Fitting a minibinder to a DNA-binding protein of the MmcQ/YjbR family

A surface that mixes hydrophobic side chains with lysines poses two problems at once. A binder has to shield the oily groups from water, yet any charge it buries needs a polar partner in return. The target here, a DNA-binding protein of the MmcQ/YjbR family from Bacteroidota, presents such a surface across its strands and loops.

Target sequence: MNIEQIRAYCLSKKGTSESFPFDESTLVFKVLNKMFLLAPLSLWDKGEATITLKCDPDYTMELRATYQSIYAGPYVSNKHWNTICIYKGELKPEFIKDLIDHSYNMVVKGMTKKMQEQLKNISNF

Starting minibinder, 65 residues: MSFSSEELAEARRKMEEAVKEVVERAKREGWSEEELKKQLFMVGFRFIAKYGLEEDYKEILRKYL

In silico complex, binder last:
Amino acid sequence: MNIEQIRAYCLSKKGTSESFPFDESTLVFKVLNKMFLLAPLSLWDKGEATITLKCDPDYTMELRATYQSIYAGPYVSNKHWNTICIYKGELKPEFIKDLIDHSYNMVVKGMTKKMQEQLKNISNF
Amino acid sequence: MSFSSEELAEARRKMEEAVKEVVERAKREGWSEEELKKQLFMVGFRFIAKYGLEEDYKEILRKYL
């Protein structure tokens, strides 16, 4: 998967936006202003495509045990955030999309019921 | 509700104190620019991921950098 495919997939989800909250090159996707995907574009430019995703802590342990391309994010909350080394080619695009969905859903699950209903109504034309 | 305005104000104060401590330690210990950026990123991630304080983080960085 390339960065344009990641961007298109993330933005197809309800209530998403993108920003650069940390520096000029760290692209972040948010759902109702809560982060669910980080992409360091400088690494993508070097052919070292990675993304960082939120994950259920128990599932995180399973993923890290199963895949060489999945390890702890470089952040304080290591049990909730995984870095995915897309460039290594171990993970199929459909599984990467499943991990993106999981991250998005984990962030939404942590919202108040009012915010979750707000998100649901965005697509009700 | 995820967080009250009082909770967000307290989180902002804690984030600012953490940024200040990182900057002061970087000067005292002679950190490289890369190490300073890494440590500031870790502070920002912690508070932004939990509280969504992106604009506050940018404002605080401008104050101390």

All the structures and outcomes that follow are computed from models of the interface, and none is measured. Each mutant is made from, and compared with, the best design so far, called the reference.

At the start, F41, F45 and I48 on the binder's second helix cover a patch that includes target F22, M35, L38, Y75 and W81. From the third helix, binder E54, Y57 and K58 reach the area around target P21 and F22.

Carrying M1G/A49E, the binder is predicted to form a much stronger interaction than the starting design does. Binder A49, on the second helix, only grazes the target. The longer glutamate lies against target M35 and W81, hydrogen bonds to W81, forms a salt bridge with target K54 and makes a backbone hydrogen bond to target K34. Binder residue 1 hardly meets target T112 in either form, so the glutamate is the likelier cause, although it is not tested alone. This mutant becomes the reference.

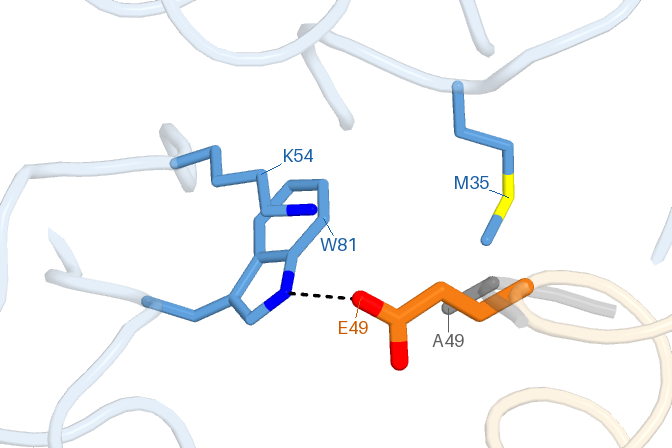
A49E, with the old side chain in gray, the new one in orange and target M35, K54 and W81 in blue. Dashes in these pictures mark polar contacts in a single prediction; some don't hold up in repeat predictions, and the text doesn't count them.

G1S/G52L seems, in the model, to help binding. In the loop between the binder's second and third helices, G52 only brushes target N33, whereas leucine rests on both N33 and K34. A lysine has a long hydrocarbon stem, and covering it may outweigh the loss of binder E49's backbone hydrogen bond. Residue 1 remains marginal. Both mutations are carried forward.

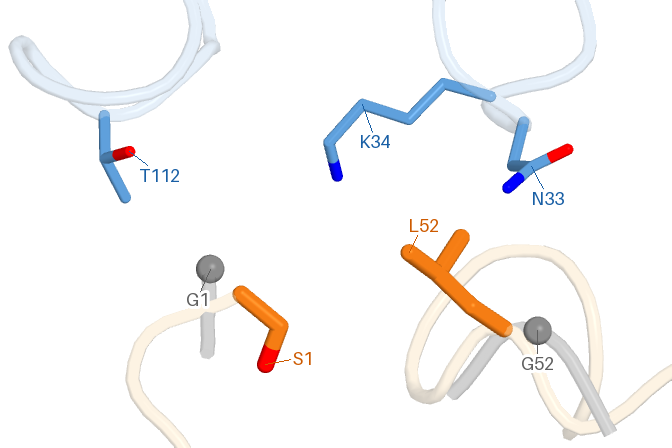
G1S and G52L, with target N33, K34 and T112.

On this prediction, S2N/I48L would make binding little different. Binder N2 settles against target T112, but L48 keeps only target F22 of the isoleucine's two partners, F22 and M35. The salt bridge of binder E49 and the contact of binder L52 with target K34 also disappear. The contacts do not make clear why these losses cost so little. The reference stays.

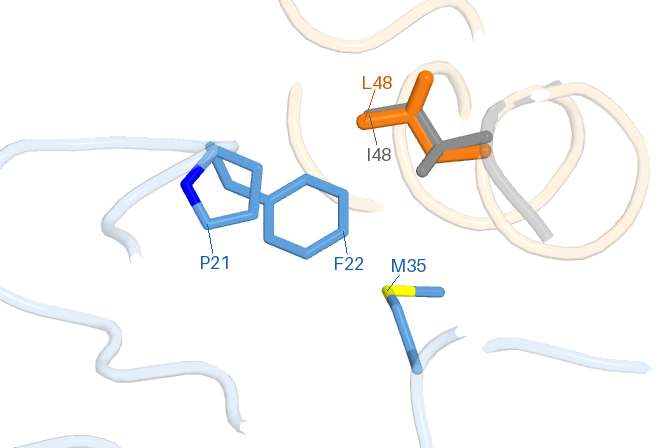
I48L, with target P21, F22 and M35.

The G44V/I48W mutant is expected to associate far less readily than the reference, and it cannot be placed reliably on the target. In the reference, binder G44 and I48 sit a helical turn apart, both beside target F22. Enlarging both may leave that ring no room.

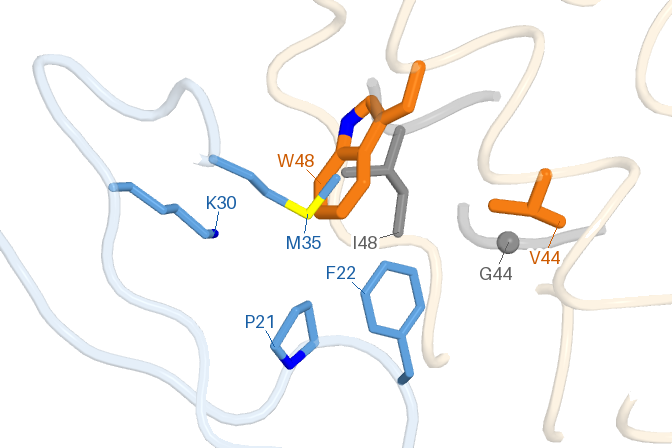
G44V and I48W, with target P21, F22, K30 and M35.

With S2P/L52K, the modelled interaction suffers greatly. Binder P2 makes no lasting contact, and K52 keeps target N33 but loses target K34, plausibly because the two lysines repel. Elsewhere, binder K58 gains a hydrogen bond to the backbone of target F20, while binder E54 loses its bond to target S19. The proline may share the blame.

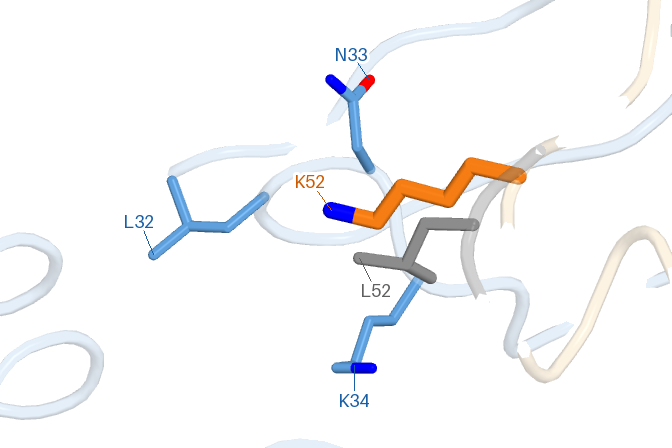
L52K, with target L32, N33 and K34.

The computed effect of G44L/F45K is highly unfavorable for binding, and no dependable complex emerges. Binder F45 ordinarily sits among target F22, M35, L38, V76 and W81. A lysine there would trade a broad ring for a charge in largely nonpolar surroundings, and the neighboring leucine may add crowding.

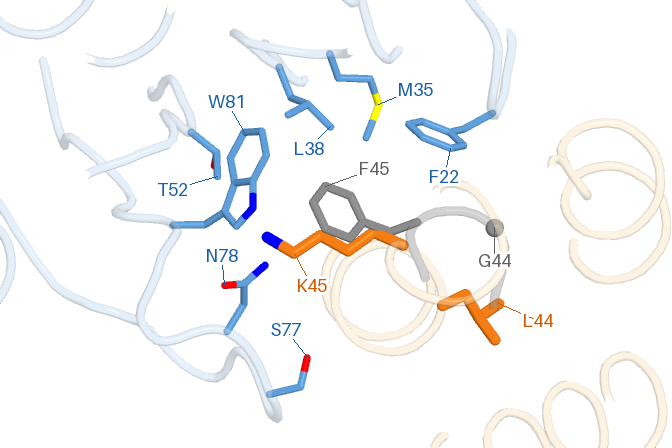
G44L and F45K, with target residues including F22, M35, L38 and W81.

Carrying F45L/E49K, the binder is predicted to interact far more weakly than the reference, and its position becomes uncertain. Leucine offers the hydrophobic patch less surface than phenylalanine, while lysine puts a positive charge where binder E49 pairs with target K54. Either change could be costly.

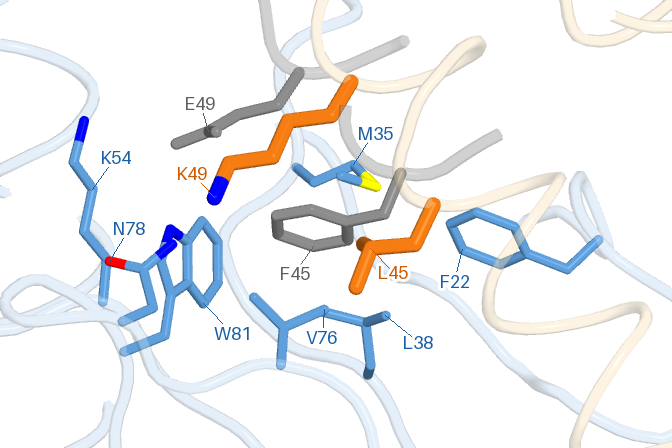
F45L and E49K, with target residues including F22, M35, K54 and W81.

M42R/G44Y seems to hurt modelled binding badly, leaving no trustworthy arrangement to inspect. In the reference, binder M42 leans on target Y75 and G44 lies just within reach of target F22. The arginine brings a charge to the first contact, and the tyrosine probably overfills the second.

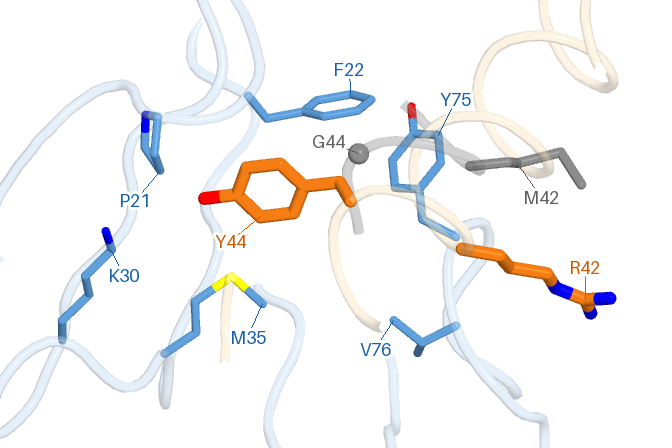
M42R and G44Y, with target residues including F22, M35 and Y75.

By the same calculation, L52Y/Y57F would make binding much weaker. Binder Y52 still lies against target K34 and adds a hydrogen bond to it, though the leucine's contact with target N33 goes. Binder F57 meets target F22 just as the tyrosine does. These modest changes do not explain so large a drop.

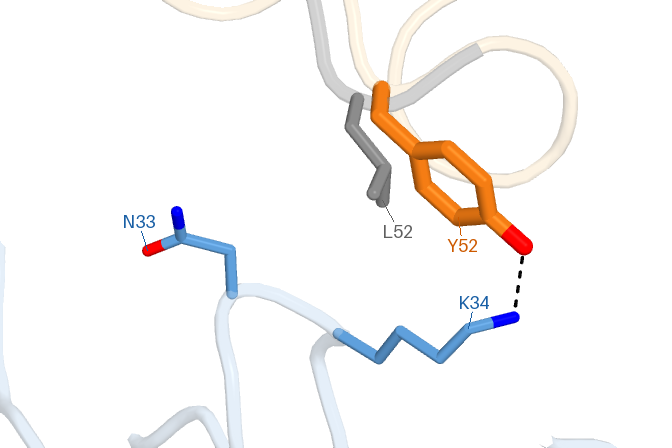
L52Y, with target N33 and K34.

The G44L/K58A mutant is predicted to associate much less readily than the reference. Binder L44 gains no real hold on target F22, A58 gives up the lysine's contact with target P21, and binder F41 loses target V76. A leucine at 44 can therefore fit in a modelled complex, but any cost it carries cannot be separated from that of shortening residue 58.

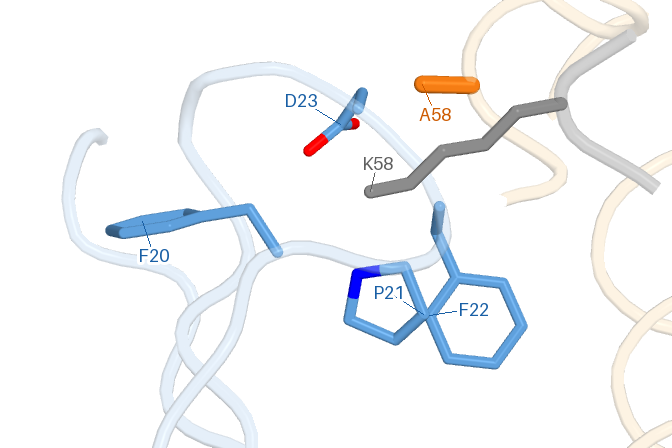
K58A, with the old binder laid onto the new pose, beside target F20, P21, F22 and D23.

With M42Y/E54Y, the computed interaction benefits. Binder E54 gives up a salt bridge with target K30 and a hydrogen bond to target S19. The tyrosine instead spreads across target P21, K30 and N33 and hydrogen bonds to the backbone of N33. An exposed salt bridge competes with water, so a ring with a polar tip may be worth more here. Meanwhile, binder residue 42 shifts from target Y75 to P74, and binder F45 picks up Y75, although binder K38, F41 and K58 each lose some contact. The credit belongs to the pair, and this mutant becomes the reference.

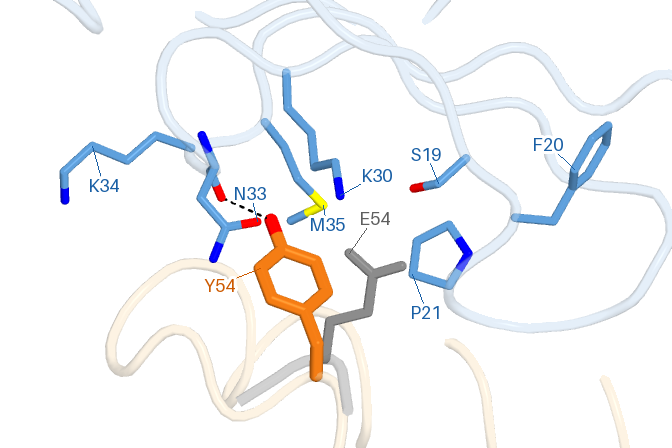
E54Y, with target residues including S19, P21, K30 and N33.

The predicted effect of Y42A/L52G is unfavorable for binding. Binder A42 touches target Y75 in place of P74, and G52 lets go of target K34. Binder E49 regains its backbone hydrogen bond to K34, but this apparently does not make up for the two side chains removed.

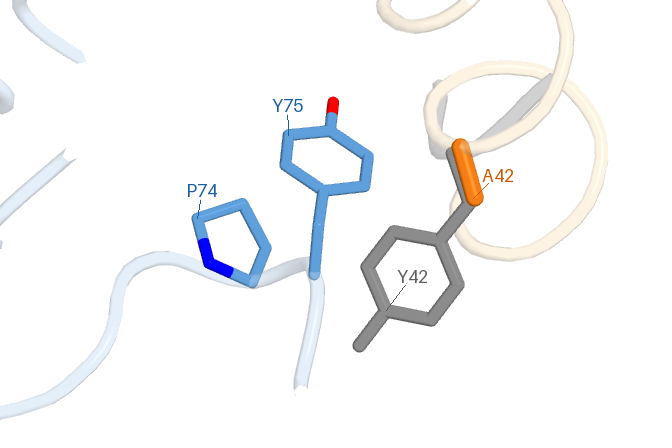
Y42A, with target P74 and Y75.

Carrying G44M/Y54L, the binder is expected to form a far weaker interaction than the reference, and it finds no convincing fit. Leucine cannot reproduce the tyrosine's hydroxyl or its broad face against target P21, K30 and N33, and methionine adds bulk beside target F22.

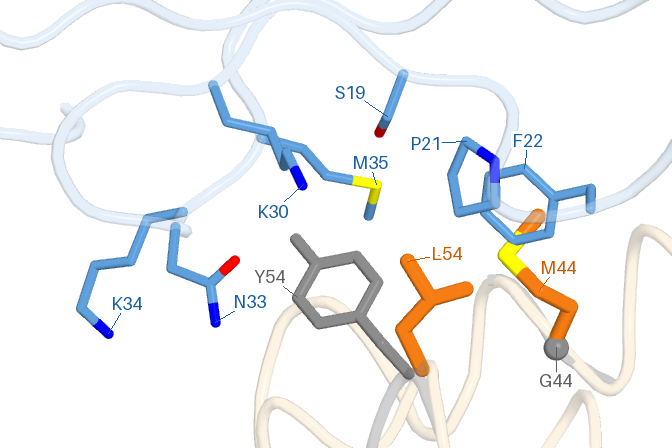
G44M and Y54L laid onto the reference pose, with target residues including P21, F22, K30 and N33.

G44M/F45W seems, by prediction, to hurt binding severely, and the bound arrangement is unresolved. Tryptophan keeps binder position 45 aromatic, but it may be too large for the space among target F22, M35, L38, Y75 and W81. The new methionine could also be responsible.

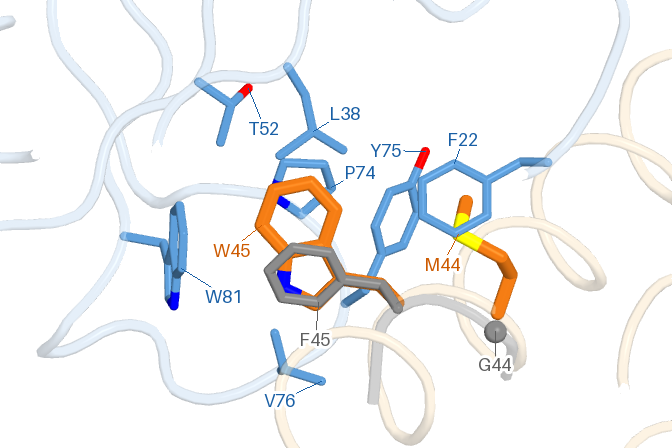
G44M and F45W, with target residues including F22, L38, Y75 and W81.

On this prediction, E49D/Y54F would make binding weaker. Aspartate, one carbon shorter than glutamate, touches and hydrogen bonds to target W81 but loses target M35 and the salt bridge with target K54. Binder F54 keeps the tyrosine's packing and adds target M35, yet has no hydroxyl for the backbone of target N33. Either missing polar link could explain the decline.

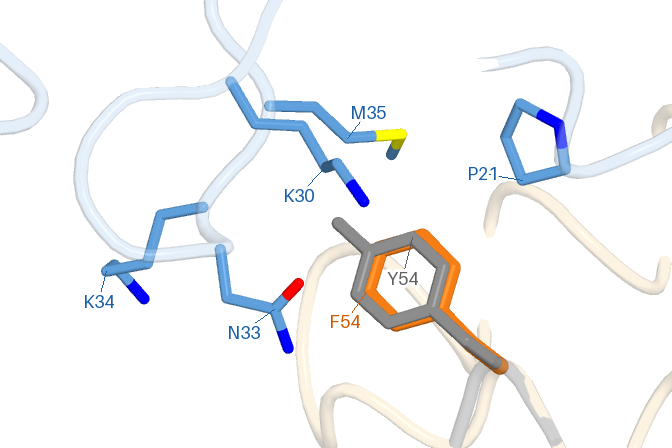
Y54F, with target P21, K30, N33, K34 and M35.

The F45K/K58R mutant is expected to associate far less readily than the reference, and it has no reliable placement. In the reference, binder K58 scarcely reaches target P21, and arginine preserves its charge. With binder G44 intact this time, suspicion falls mainly on the lysine that replaces binder F45 in the hydrophobic patch.

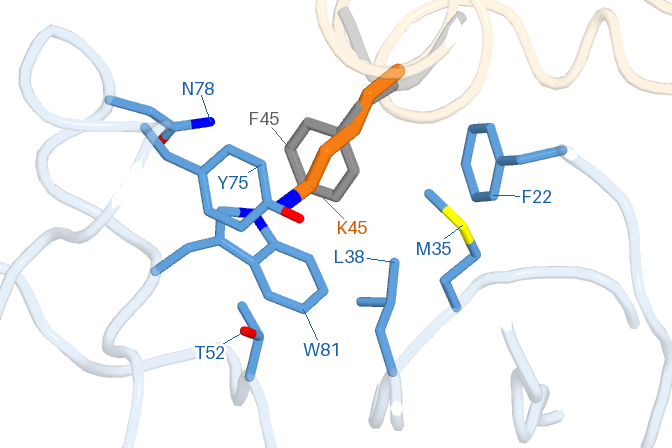
F45K laid onto the reference pose, with target residues including F22, M35, L38, Y75 and W81.

With F41D/G44W, the modelled interaction suffers heavily, and the binder's location is in doubt. Binder F41 normally covers target F22, L38 and Y75, which would offer an aspartate little in exchange for the water it sheds. Tryptophan, meanwhile, probably crowds target F22.

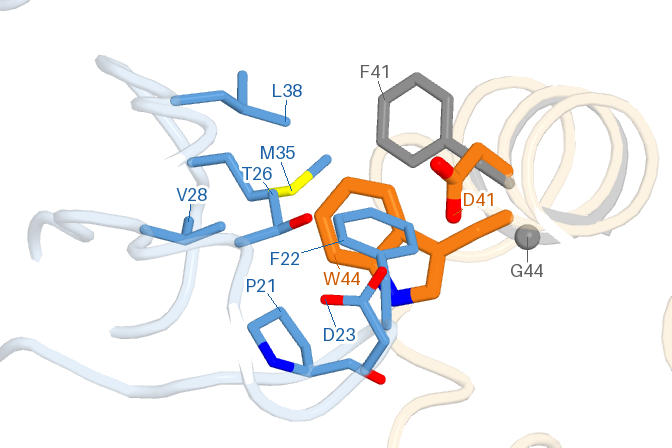
F41D and G44W laid onto the reference pose, with target residues including F22, T26, M35 and L38.

The computed effect of F45Y/Y54R is strongly unfavorable for binding, with no well-defined complex. Binder Y45 may push an unpartnered hydroxyl into the hydrophobic patch, while R54 would replace a ring with a positive charge next to target K30.

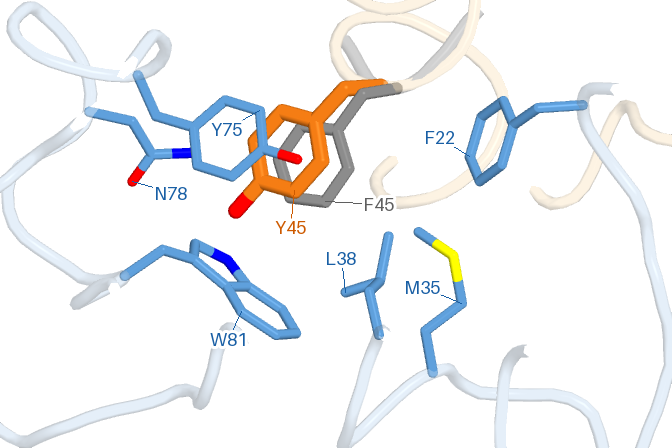
F45Y laid onto the reference pose, with target residues including F22, M35, L38, Y75 and W81.

Carrying Y42A/L52D, the binder is predicted to form an interaction that roughly matches that of the reference. Binder A42 again trades target P74 for Y75, while D52 stays against target K34 and adds a salt bridge to it. Binder K38 and F41 recover contacts and E49 its backbone hydrogen bond, but F45 loses target Y75. This mutant differs from Y42A/L52G only at position 52, so aspartate appears to serve better there than glycine, probably by engaging the lysine. The reference stays.

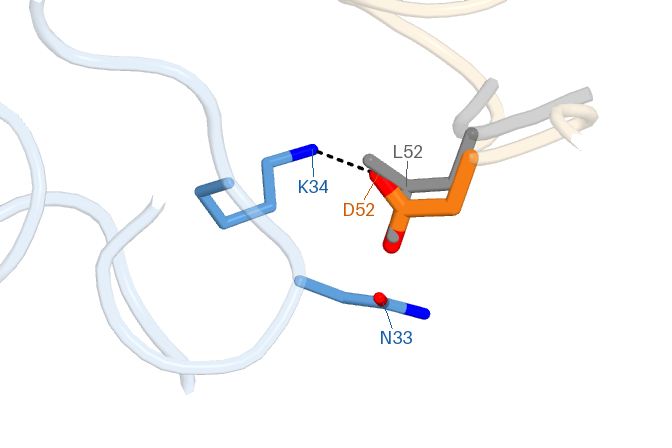
L52D, with target N33 and K34.

The best design overall is thus the one reached with M42Y/E54Y. It differs from the start by M1S/M42Y/A49E/G52L/E54Y and is predicted to bind far better, through a confidently modelled interface.

Final sequence: SSFSSEELAEARRKMEEAVKEVVERAKREGWSEEELKKQLFYVGFRFIEKYLLYEDYKEILRKYL

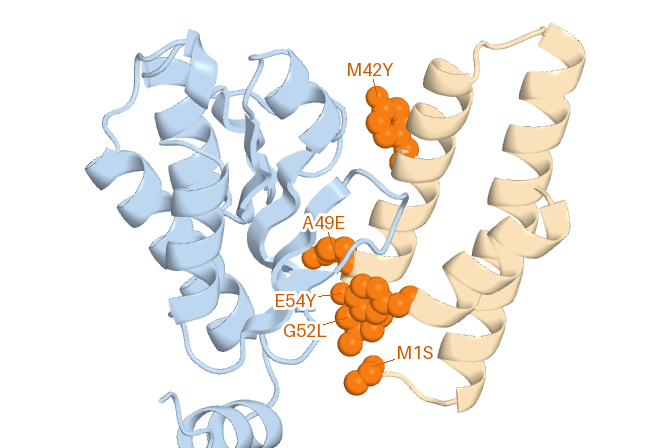
The final complex, with the target in pale blue, the binder in pale orange and the side chains that differ from the start as orange spheres.

Against this target, the predictions favor a hydrophobic center, with binder F41, F45, I48 and Y57 gathered around target F22 and F45 extending to target M35, L38, Y75 and W81. At the rim, they favor a glutamate at binder position 49, long enough to reach target K54, and a leucine or aspartate at 52 to engage target K34. They also favor the pair of binder tyrosines, Y42 against target P74 and Y54 across target P21, K30 and N33 with a hydrogen bond to the backbone. Because the mutations come in pairs, the cautions are inferences: keep binder position 44 a glycine and 45 a phenylalanine, keep charge away from 41, and avoid positive side chains at 49, 52 and 54, each of which faces a target lysine.